A methionine, long, flexible and oily, lies among leucines and charged residues on a helix of the sensor histidine kinase TmoS from an Anaerolineae bacterium. This helix and a neighbouring loop form the site considered here for a 68-residue minibinder. Every structure and binding outcome below comes from computation, not measurement.

Target sequence: MAKILIIEDADELRDMMTTLVERMGYEVIVAADGLEGVKMAKSDQPDLIILDLMMPVASGDLTLGYIRSTEGMKDIPVVVVSAHPSARAIAEKLEAYCIEKPFGFPELKKLIDRILQPQVEE

Starting binder: DDEDEFDRIERVFERFIRRLKLRLRRNGDENSKVLEKLEERFREYAKSIKDVDEFLDFMFKFIQEIFQ

Backbone model:
């Protein structure tokens, strides 16, 4: 079962995203800030990271930059979720997917499924 | 099963509403009135939904707008 790390500082949004992703059939681990998120990405090796760029403690763009520059986690797929005006540019520069807030459950599900469950030609 | 999913949704909804009430109470009585109407609409919507995913989608969009 694929493991998804959610890095989001807003407790209510983090809880809702956890519920939704678990309903999609994935295991979820969570972090409330970028530093915690990087530690968990390194130790738990998630198959995908959902990252909010607008976090007060450690900015999400710095978190993503660290992930992309660190051996062992630089290739983990990342979905950036953000109302940040520069979110798409940051995502493109650091090879991440981007969904702008507010977005729906179907849009999130479709993107995660596409990344983690691509069509496999046997 | 669907019944277990509705119970889970109800718990998520109650937790969300409780936290929203705490956040909005700091902004005065006008926010309390808006929250009461929102809570009533959520409960009526939950009673009438035929698709759990539709309800989750509504809540998710609403939470994002509140906690951007």
């Amino acid at each position: 079962m694929a493991k998804i790390l959610i890095i989001e500082d807003a407790d209510e949004l983090r809880d809702m995203m956890t519920t939704l992703v678990e309903r999609m059939g994935y295991e979820v681990i969570v972090a409330a800030d970028g530093l915690e998120g990087v530690k968990m990405a390194k130790s738990d090796q998630p198959d995908l990271i959902i990252l909010d760029l607008m976090m007060p403690v450690a900015s999400g763009d710095l978190t993503l930059g660290y992930i992309r520059s660190t051996e062992g986690m630089k290739d983990i797929p990342v979905v950036v979720v953000s109302a940040h005006p520069s979110a798409r540019a940051i995502a493109e520069k650091l090879e991440a997917y981007c969904i702008e807030k507010p977005f729906g459950f179907p849009e999130l599900k479709k993107l995660i499924d596409r990344i983690l469950q691509p069509q496999v030609e046997e | 099963d669907d019944e277990d999913e509705f119970d889970r949704i109800e718990r998520v909804f109650e937790r969300f509403i409780r936290r929203l009430k705490l956040r909005l109470r700091r902004n005065g009585d006008e926010n309390s009135k808006v929250l009461e109407k929102l809570e009533e609409r959520f409960r009526e919507y939950a009673k009438s939904i035929k698709d759990v995913d539709e309800f989750l989608d509504f809540m998710f969009k609403f939470i994002q707008e509140i906690f951007q």

Each round edits the best design so far and is compared with it. Edits always refer to the binder.

## Round 1: positions 60 and 61

What happens when F60A and K61Y are made in the binder's third helix? The variant outperforms the starting design in silico, and both edits are kept.

The starting design cannot be placed reliably on the target. Now Ala60 rests against the target's Met16 and Leu20, while Tyr61 lies along the target loop of Pro102, Phe103 and Gly104 and hydrogen-bonds to the Gly104 backbone. A small residue may let the helix settle closer, and tyrosine offers both a flat ring and a polar tip, but their contributions cannot be separated.

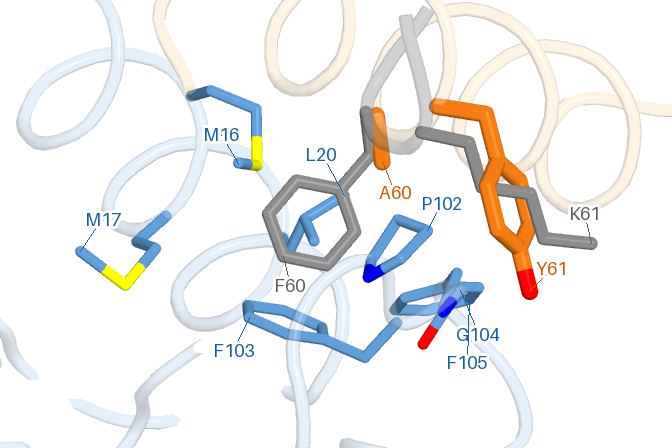
F60A and K61Y near the target's Met16, Leu20 and Pro102 to Phe105, with old side chains gray, new ones orange and target residues blue. Only one of the repeated predictions is pictured each time, with dashes for its possible hydrogen bonds; the text counts only contacts that most of the models share.

## Round 2: positions 56 and 60

How does the binder respond to L56W with A60L? The pair is predicted to be deleterious and is dropped.

Leu56 sits against the target's Leu20, Arg23 and Phe105, close to where Ala60 meets Met16 and Leu20. With both side chains enlarged, no dependable binding arrangement emerges. Crowding is a plausible cause, though either edit could be responsible.

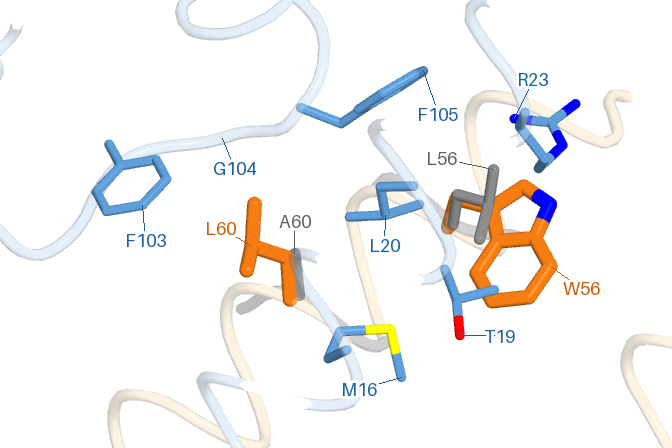
A60L and L56W beside the target's Met16, Leu20, Arg23 and Phe105.

## Round 3: positions 9 and 67

What follows from I9H in the first helix and F67N in the third? The variant scores below the best design so far.

Before the edits, Ile9 touches the target's Thr19, and Phe67 covers its Glu12 and Leu13. Afterwards the binder's placement is uncertain. Both replacements are more polar, so the loss may reflect weaker nonpolar packing at either position.

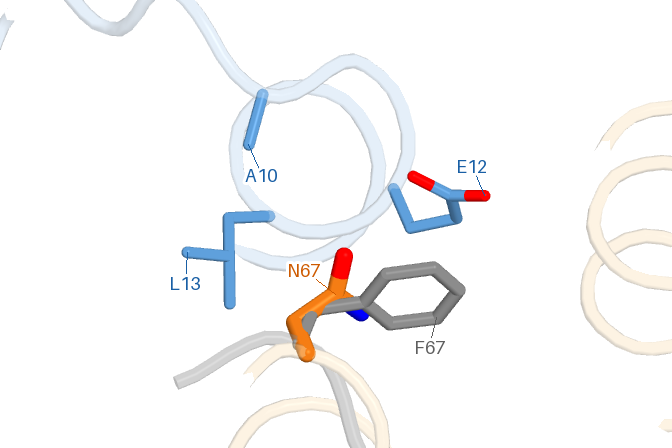
F67N with the target's Ala10, Glu12 and Leu13.

## Round 4: positions 52 and 64

Where do V52Y and Q64V leave the design? They bring a large predicted loss.

Val52 leans on the target's Arg23. Gln64 packs against the target's Met16, Pro102 and Phe103 and hydrogen-bonds to the Phe103 backbone. The variant has no convincing docked position. A valine side chain cannot make that hydrogen bond, which may matter, although the bulky tyrosine could also interfere.

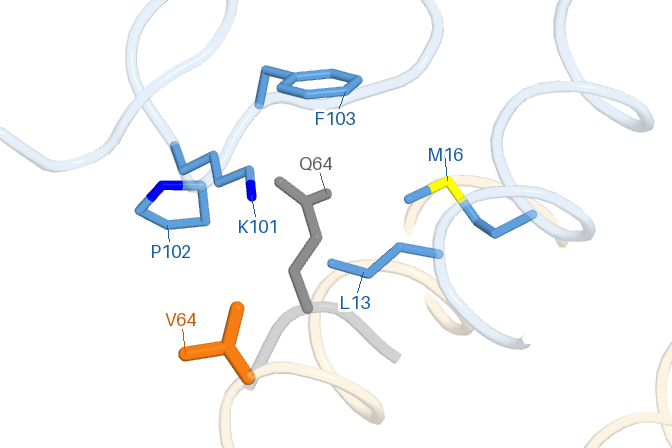
Q64V near the target's Met16, Pro102 and Phe103, with the variant laid onto the earlier design's pose.

## Round 5: positions 16 and 63

What is the effect of F16L together with I63V? It is predicted to be neutral, and neither edit is carried forward.

In the first helix, Leu16 keeps the phenylalanine's contact with the target's Glu12 and also reaches Asp15. Val63 keeps the isoleucine's contacts with the target's Glu12 and Met16 and adds Leu13. Smaller nonpolar side chains seem acceptable here, but touching more residues does not itself bring a gain.

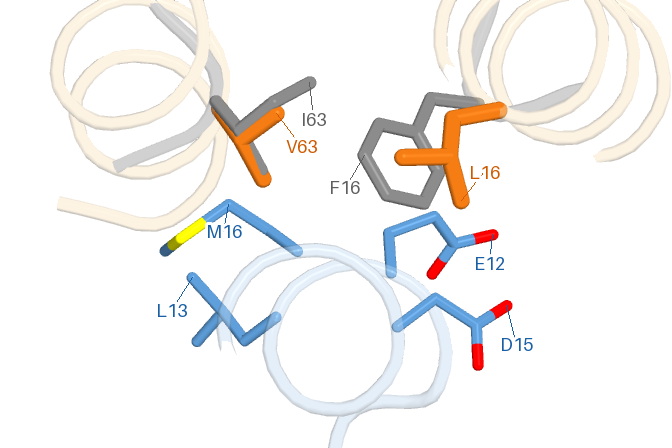
I63V and F16L around the target's Glu12, Leu13, Asp15 and Met16.

## Round 6: positions 23 and 67

How do R23K and F67V compare with the residues they replace? The variant scores about level with the best design so far, which stays in place.

The binder's Lys23 forms the same salt bridge to the target's Glu12 as the arginine does. Val67, like the phenylalanine, contacts the target's Glu12 and Leu13. Preserving positive charge at one position and nonpolar character at the other appears sufficient.

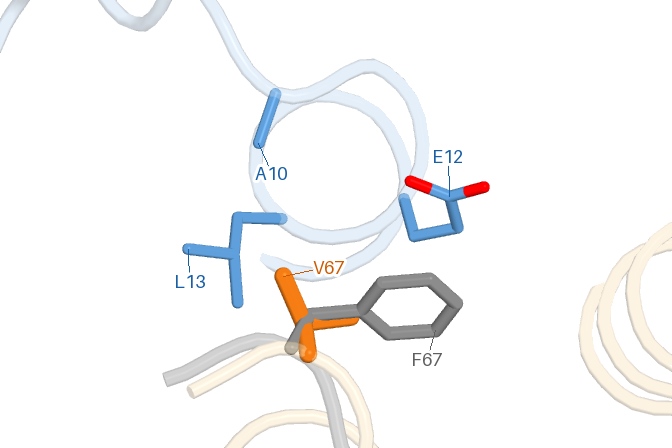
F67V next to the target's Ala10, Glu12 and Leu13.

## Round 7: positions 16 and 63

What if F16L is paired with I63L? The outcome is predicted to be neutral, so the pair is set aside.

The binder's Leu16 again adds the target's Asp15 to its contact with Glu12. Leu63 retains the target's Met16 but gives up Glu12, which the binder's Leu20 now touches. The packing seems to redistribute with little net effect.

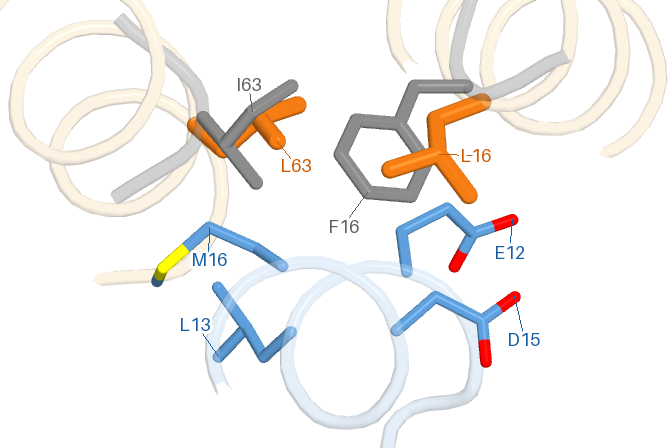
I63L and F16L alongside the target's Glu12, Leu13, Asp15 and Met16.

## Round 8: positions 56 and 64

How does the design fare with L56F and Q64L? It underperforms by a wide margin in silico.

The edits replace the leucine that meets the target's Leu20, Arg23 and Phe105, and the glutamine that bonds to its Phe103 backbone. No reliable complex is predicted. Both variants with a ring at binder position 56 lose, as do both with a nonpolar residue at 64. This suggests a snug fit at the first and a need for hydrogen bonding at the second, though neither is tested alone.

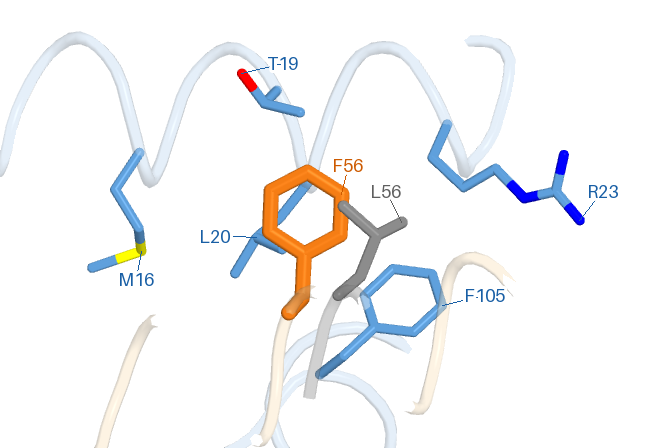
L56F near the target's Leu20, Arg23 and Phe105, with the variant laid onto the earlier design's pose.

## Round 9: positions 12 and 53

What do V12A and D53L do? The variant scores far below the best design so far.

Val12 only grazes the target's Thr19, whereas Asp53 forms a salt bridge with the target's Arg23 and rests on Phe105. After the edits, the binder finds no well-defined position. Removing the charge pair is the likelier explanation, but the smaller Ala12 may contribute.

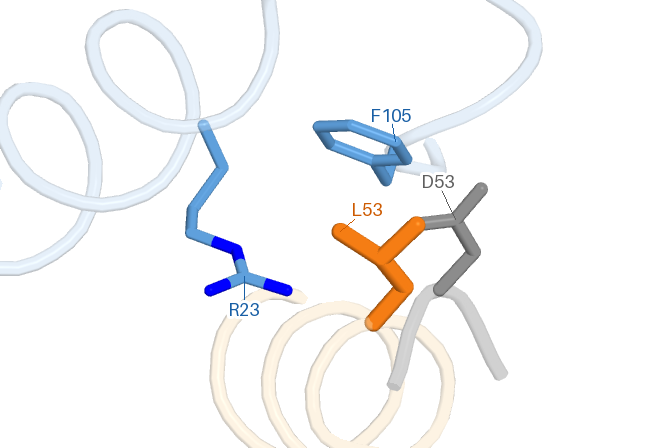
D53L beside the target's Arg23 and Phe105.

## Round 10: positions 19 and 67

What comes of introducing two lysines, R19K and F67K? The result is a large predicted loss.

Arg19 pairs with the target's Asp15, and Phe67 lies on its Glu12 and Leu13. The variant cannot be positioned with confidence. Lysine preserves the charge at binder position 19, so suspicion falls more on 67, where a charged group replaces a nonpolar one beside the target's leucine.

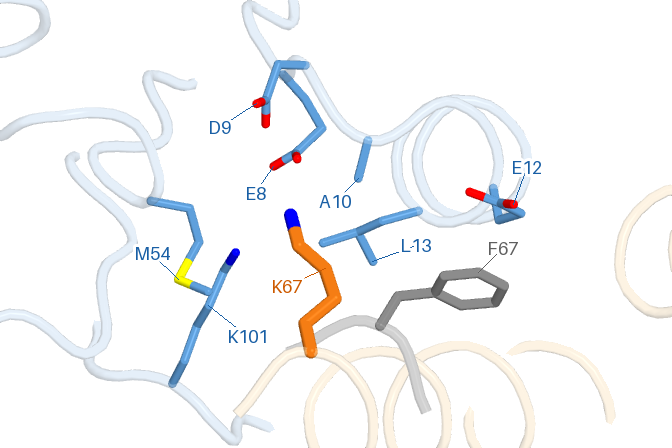
F67K among target residues including Ala10, Glu12, Leu13 and Lys101.

## Round 11: positions 16 and 19

What does F16L do in the company of R19M? The combination is predicted to be beneficial and becomes the best design so far.

The binder's Leu16 extends the phenylalanine's contact with the target's Glu12 to Asp15 and Met16. Met19 gives up the salt bridge to Asp15 and lies against the target's Asp11 and Glu12. The binder's Arg15 takes over that bridge, while its Val12 packs on the target's Thr19 and its Leu20 on Glu12.

Even acidic side chains have carbon stems that a flexible methionine can cover. The earlier neutral pairs containing F16L hint that R19M matters, but the two may work together.

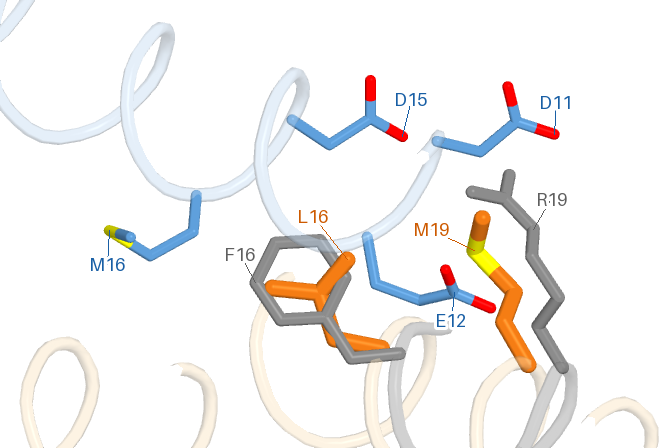
F16L and R19M with the target's Asp11, Glu12, Asp15 and Met16.

## Round 12: positions 23 and 68

How are R23W and Q68D received? Together they are predicted to be strongly deleterious.

The binder's Arg23 both packs against the target's Glu12 and forms a salt bridge with it, while the terminal Gln68 has no lasting target contact. The variant's placement is unresolved. Since lysine is tolerated at binder position 23, losing the positive charge is a reasonable explanation, though tryptophan's bulk or the added aspartate could also count.

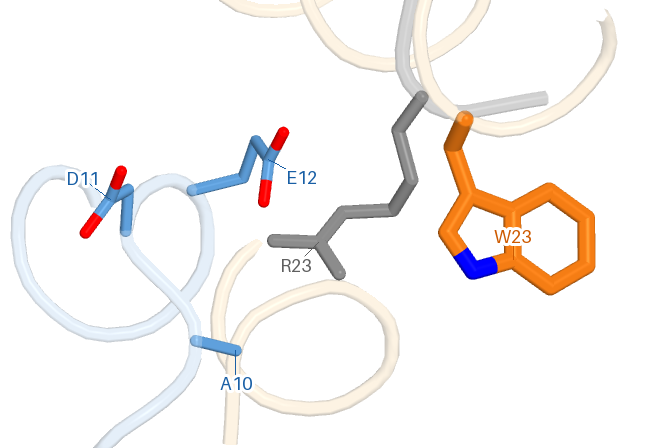
R23W near the target's Ala10, Asp11 and Glu12, with the variant laid onto the earlier design's pose.

## Round 13: positions 63 and 67

What happens when I63V accompanies F67L? The pair yields a predicted gain and is carried forward.

Val63 adds the target's Leu13 to the isoleucine's contacts with Glu12 and Met16. Leu67 only brushes the target's Ala10, Glu12 and Leu13, where the phenylalanine packs more fully, and the binder's Leu16 loses touch with the target's Asp15. Smaller nonpolar residues may seat this end of the helix more comfortably, but the contacts do not clearly explain the gain.

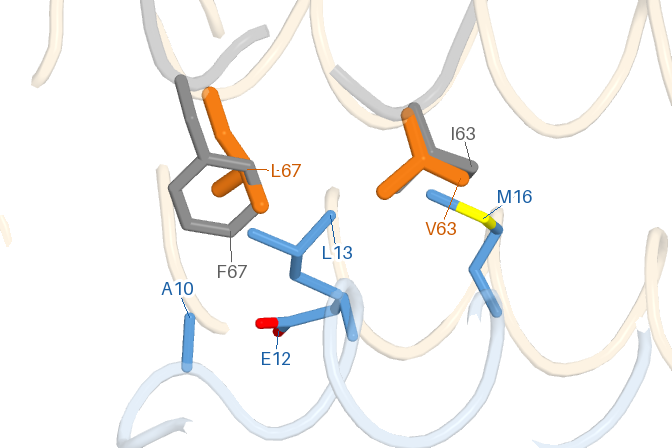
I63V and F67L facing the target's Ala10, Glu12, Leu13 and Met16.

## Round 14: positions 12 and 57

What is the result of V12D with D57N? The variant underperforms in silico and is not kept.

Asp12 trades the valine's packing on the target's Thr19 for a hydrogen bond. Asn57 preserves the aspartate's hydrogen bond to the target's Phe105 backbone and its contact with Pro106. The binder's Glu5 also comes against the target's Arg23. Position 12 seems the likelier source of the loss, since one hydrogen bond may not repay the cost of partly burying a charge.

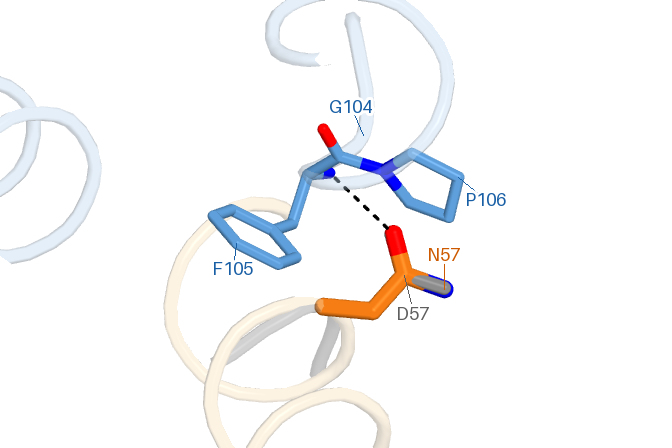
D57N beside the target's Gly104, Phe105 and Pro106.

## Round 15: positions 32 and 42

How do S32L and F42T, both in the second helix, affect the design? The variant scores above the best design so far and replaces it.

Neither position makes a sustained target contact, before or after. Elsewhere, the binder's Arg8 gains a salt bridge with the target's Glu22. The edits might subtly shift how the binder's helices sit together, but direct contacts offer no explanation.

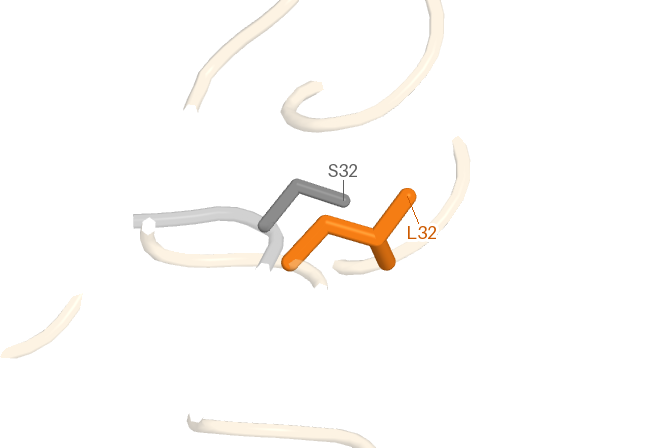
S32L, with no target residue close enough to be drawn.

## Round 16: positions 57 and 65

What does D57N do alongside E65N? The pair is predicted to be neutral and is not adopted.

Asn57 again keeps the hydrogen bond to the target's Phe105 backbone and the packing on Pro106. Asn65 lightly touches the target's Pro102, whereas the glutamate has no steady contact. Charge appears dispensable at binder position 57, which strengthens the suspicion that V12D causes the loss in round 14.

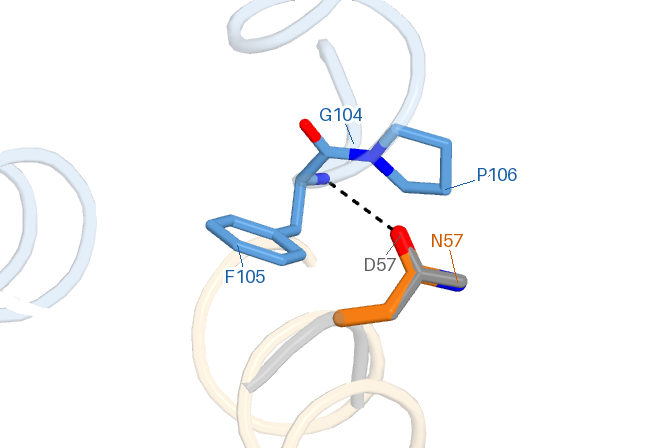
D57N with the target's Gly104, Phe105 and Pro106.

## The resulting design

The best design overall comes from round 15 and carries F16L, R19M, S32L, F42T, F60A, K61Y, I63V and F67L. It scores far above the start, and its interface is predicted with confidence.

Final binder: DDEDEFDRIERVFERLIRMLKLRLRRNGDENLKVLEKLEERTREYAKSIKDVDEFLDFMAYFVQEILQ

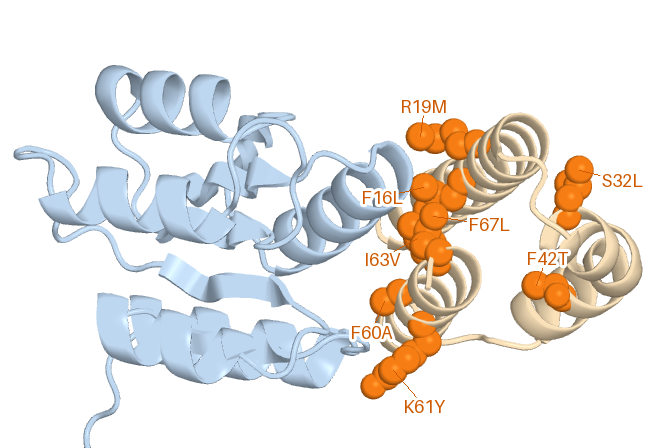
The whole final complex, with the target pale blue, the binder pale orange and side chains that differ from the start as orange spheres.

## What this target wants

Because edits come in pairs, preferences at single positions remain inferences. The predictions favor compact nonpolar packing around the target's Met16, supplied by the binder's Leu16, Met59, Ala60 and Val63. Beside these, the binder's Val52 meets the target's Arg23, and Leu56 fits against its Leu20, Arg23 and Phe105.

Along the target's loop and the start of the next helix, they favor side chains that both pack and hydrogen-bond to backbone: Tyr61 to the target's Gly104, Gln64 to Phe103, and aspartate or asparagine at binder position 57 to Phe105.

Around this centre, they favor complementary charges. The binder's Arg8 pairs with the target's Glu22, Arg15 with Asp15, and Asp53 with the target's Arg23, while arginine or lysine at binder position 23 pairs with the target's Glu12. Nonpolar residues have a place here too, with the binder's Met19 and Leu20 against that glutamate and Val12 against the target's Thr19.

The predictions discourage bulky residues at binder positions 52, 56 and 60, an acid at 12, and polar or charged residues at 67. They also weigh against giving up the hydrogen bond at 64 or the charges at 23 and 53.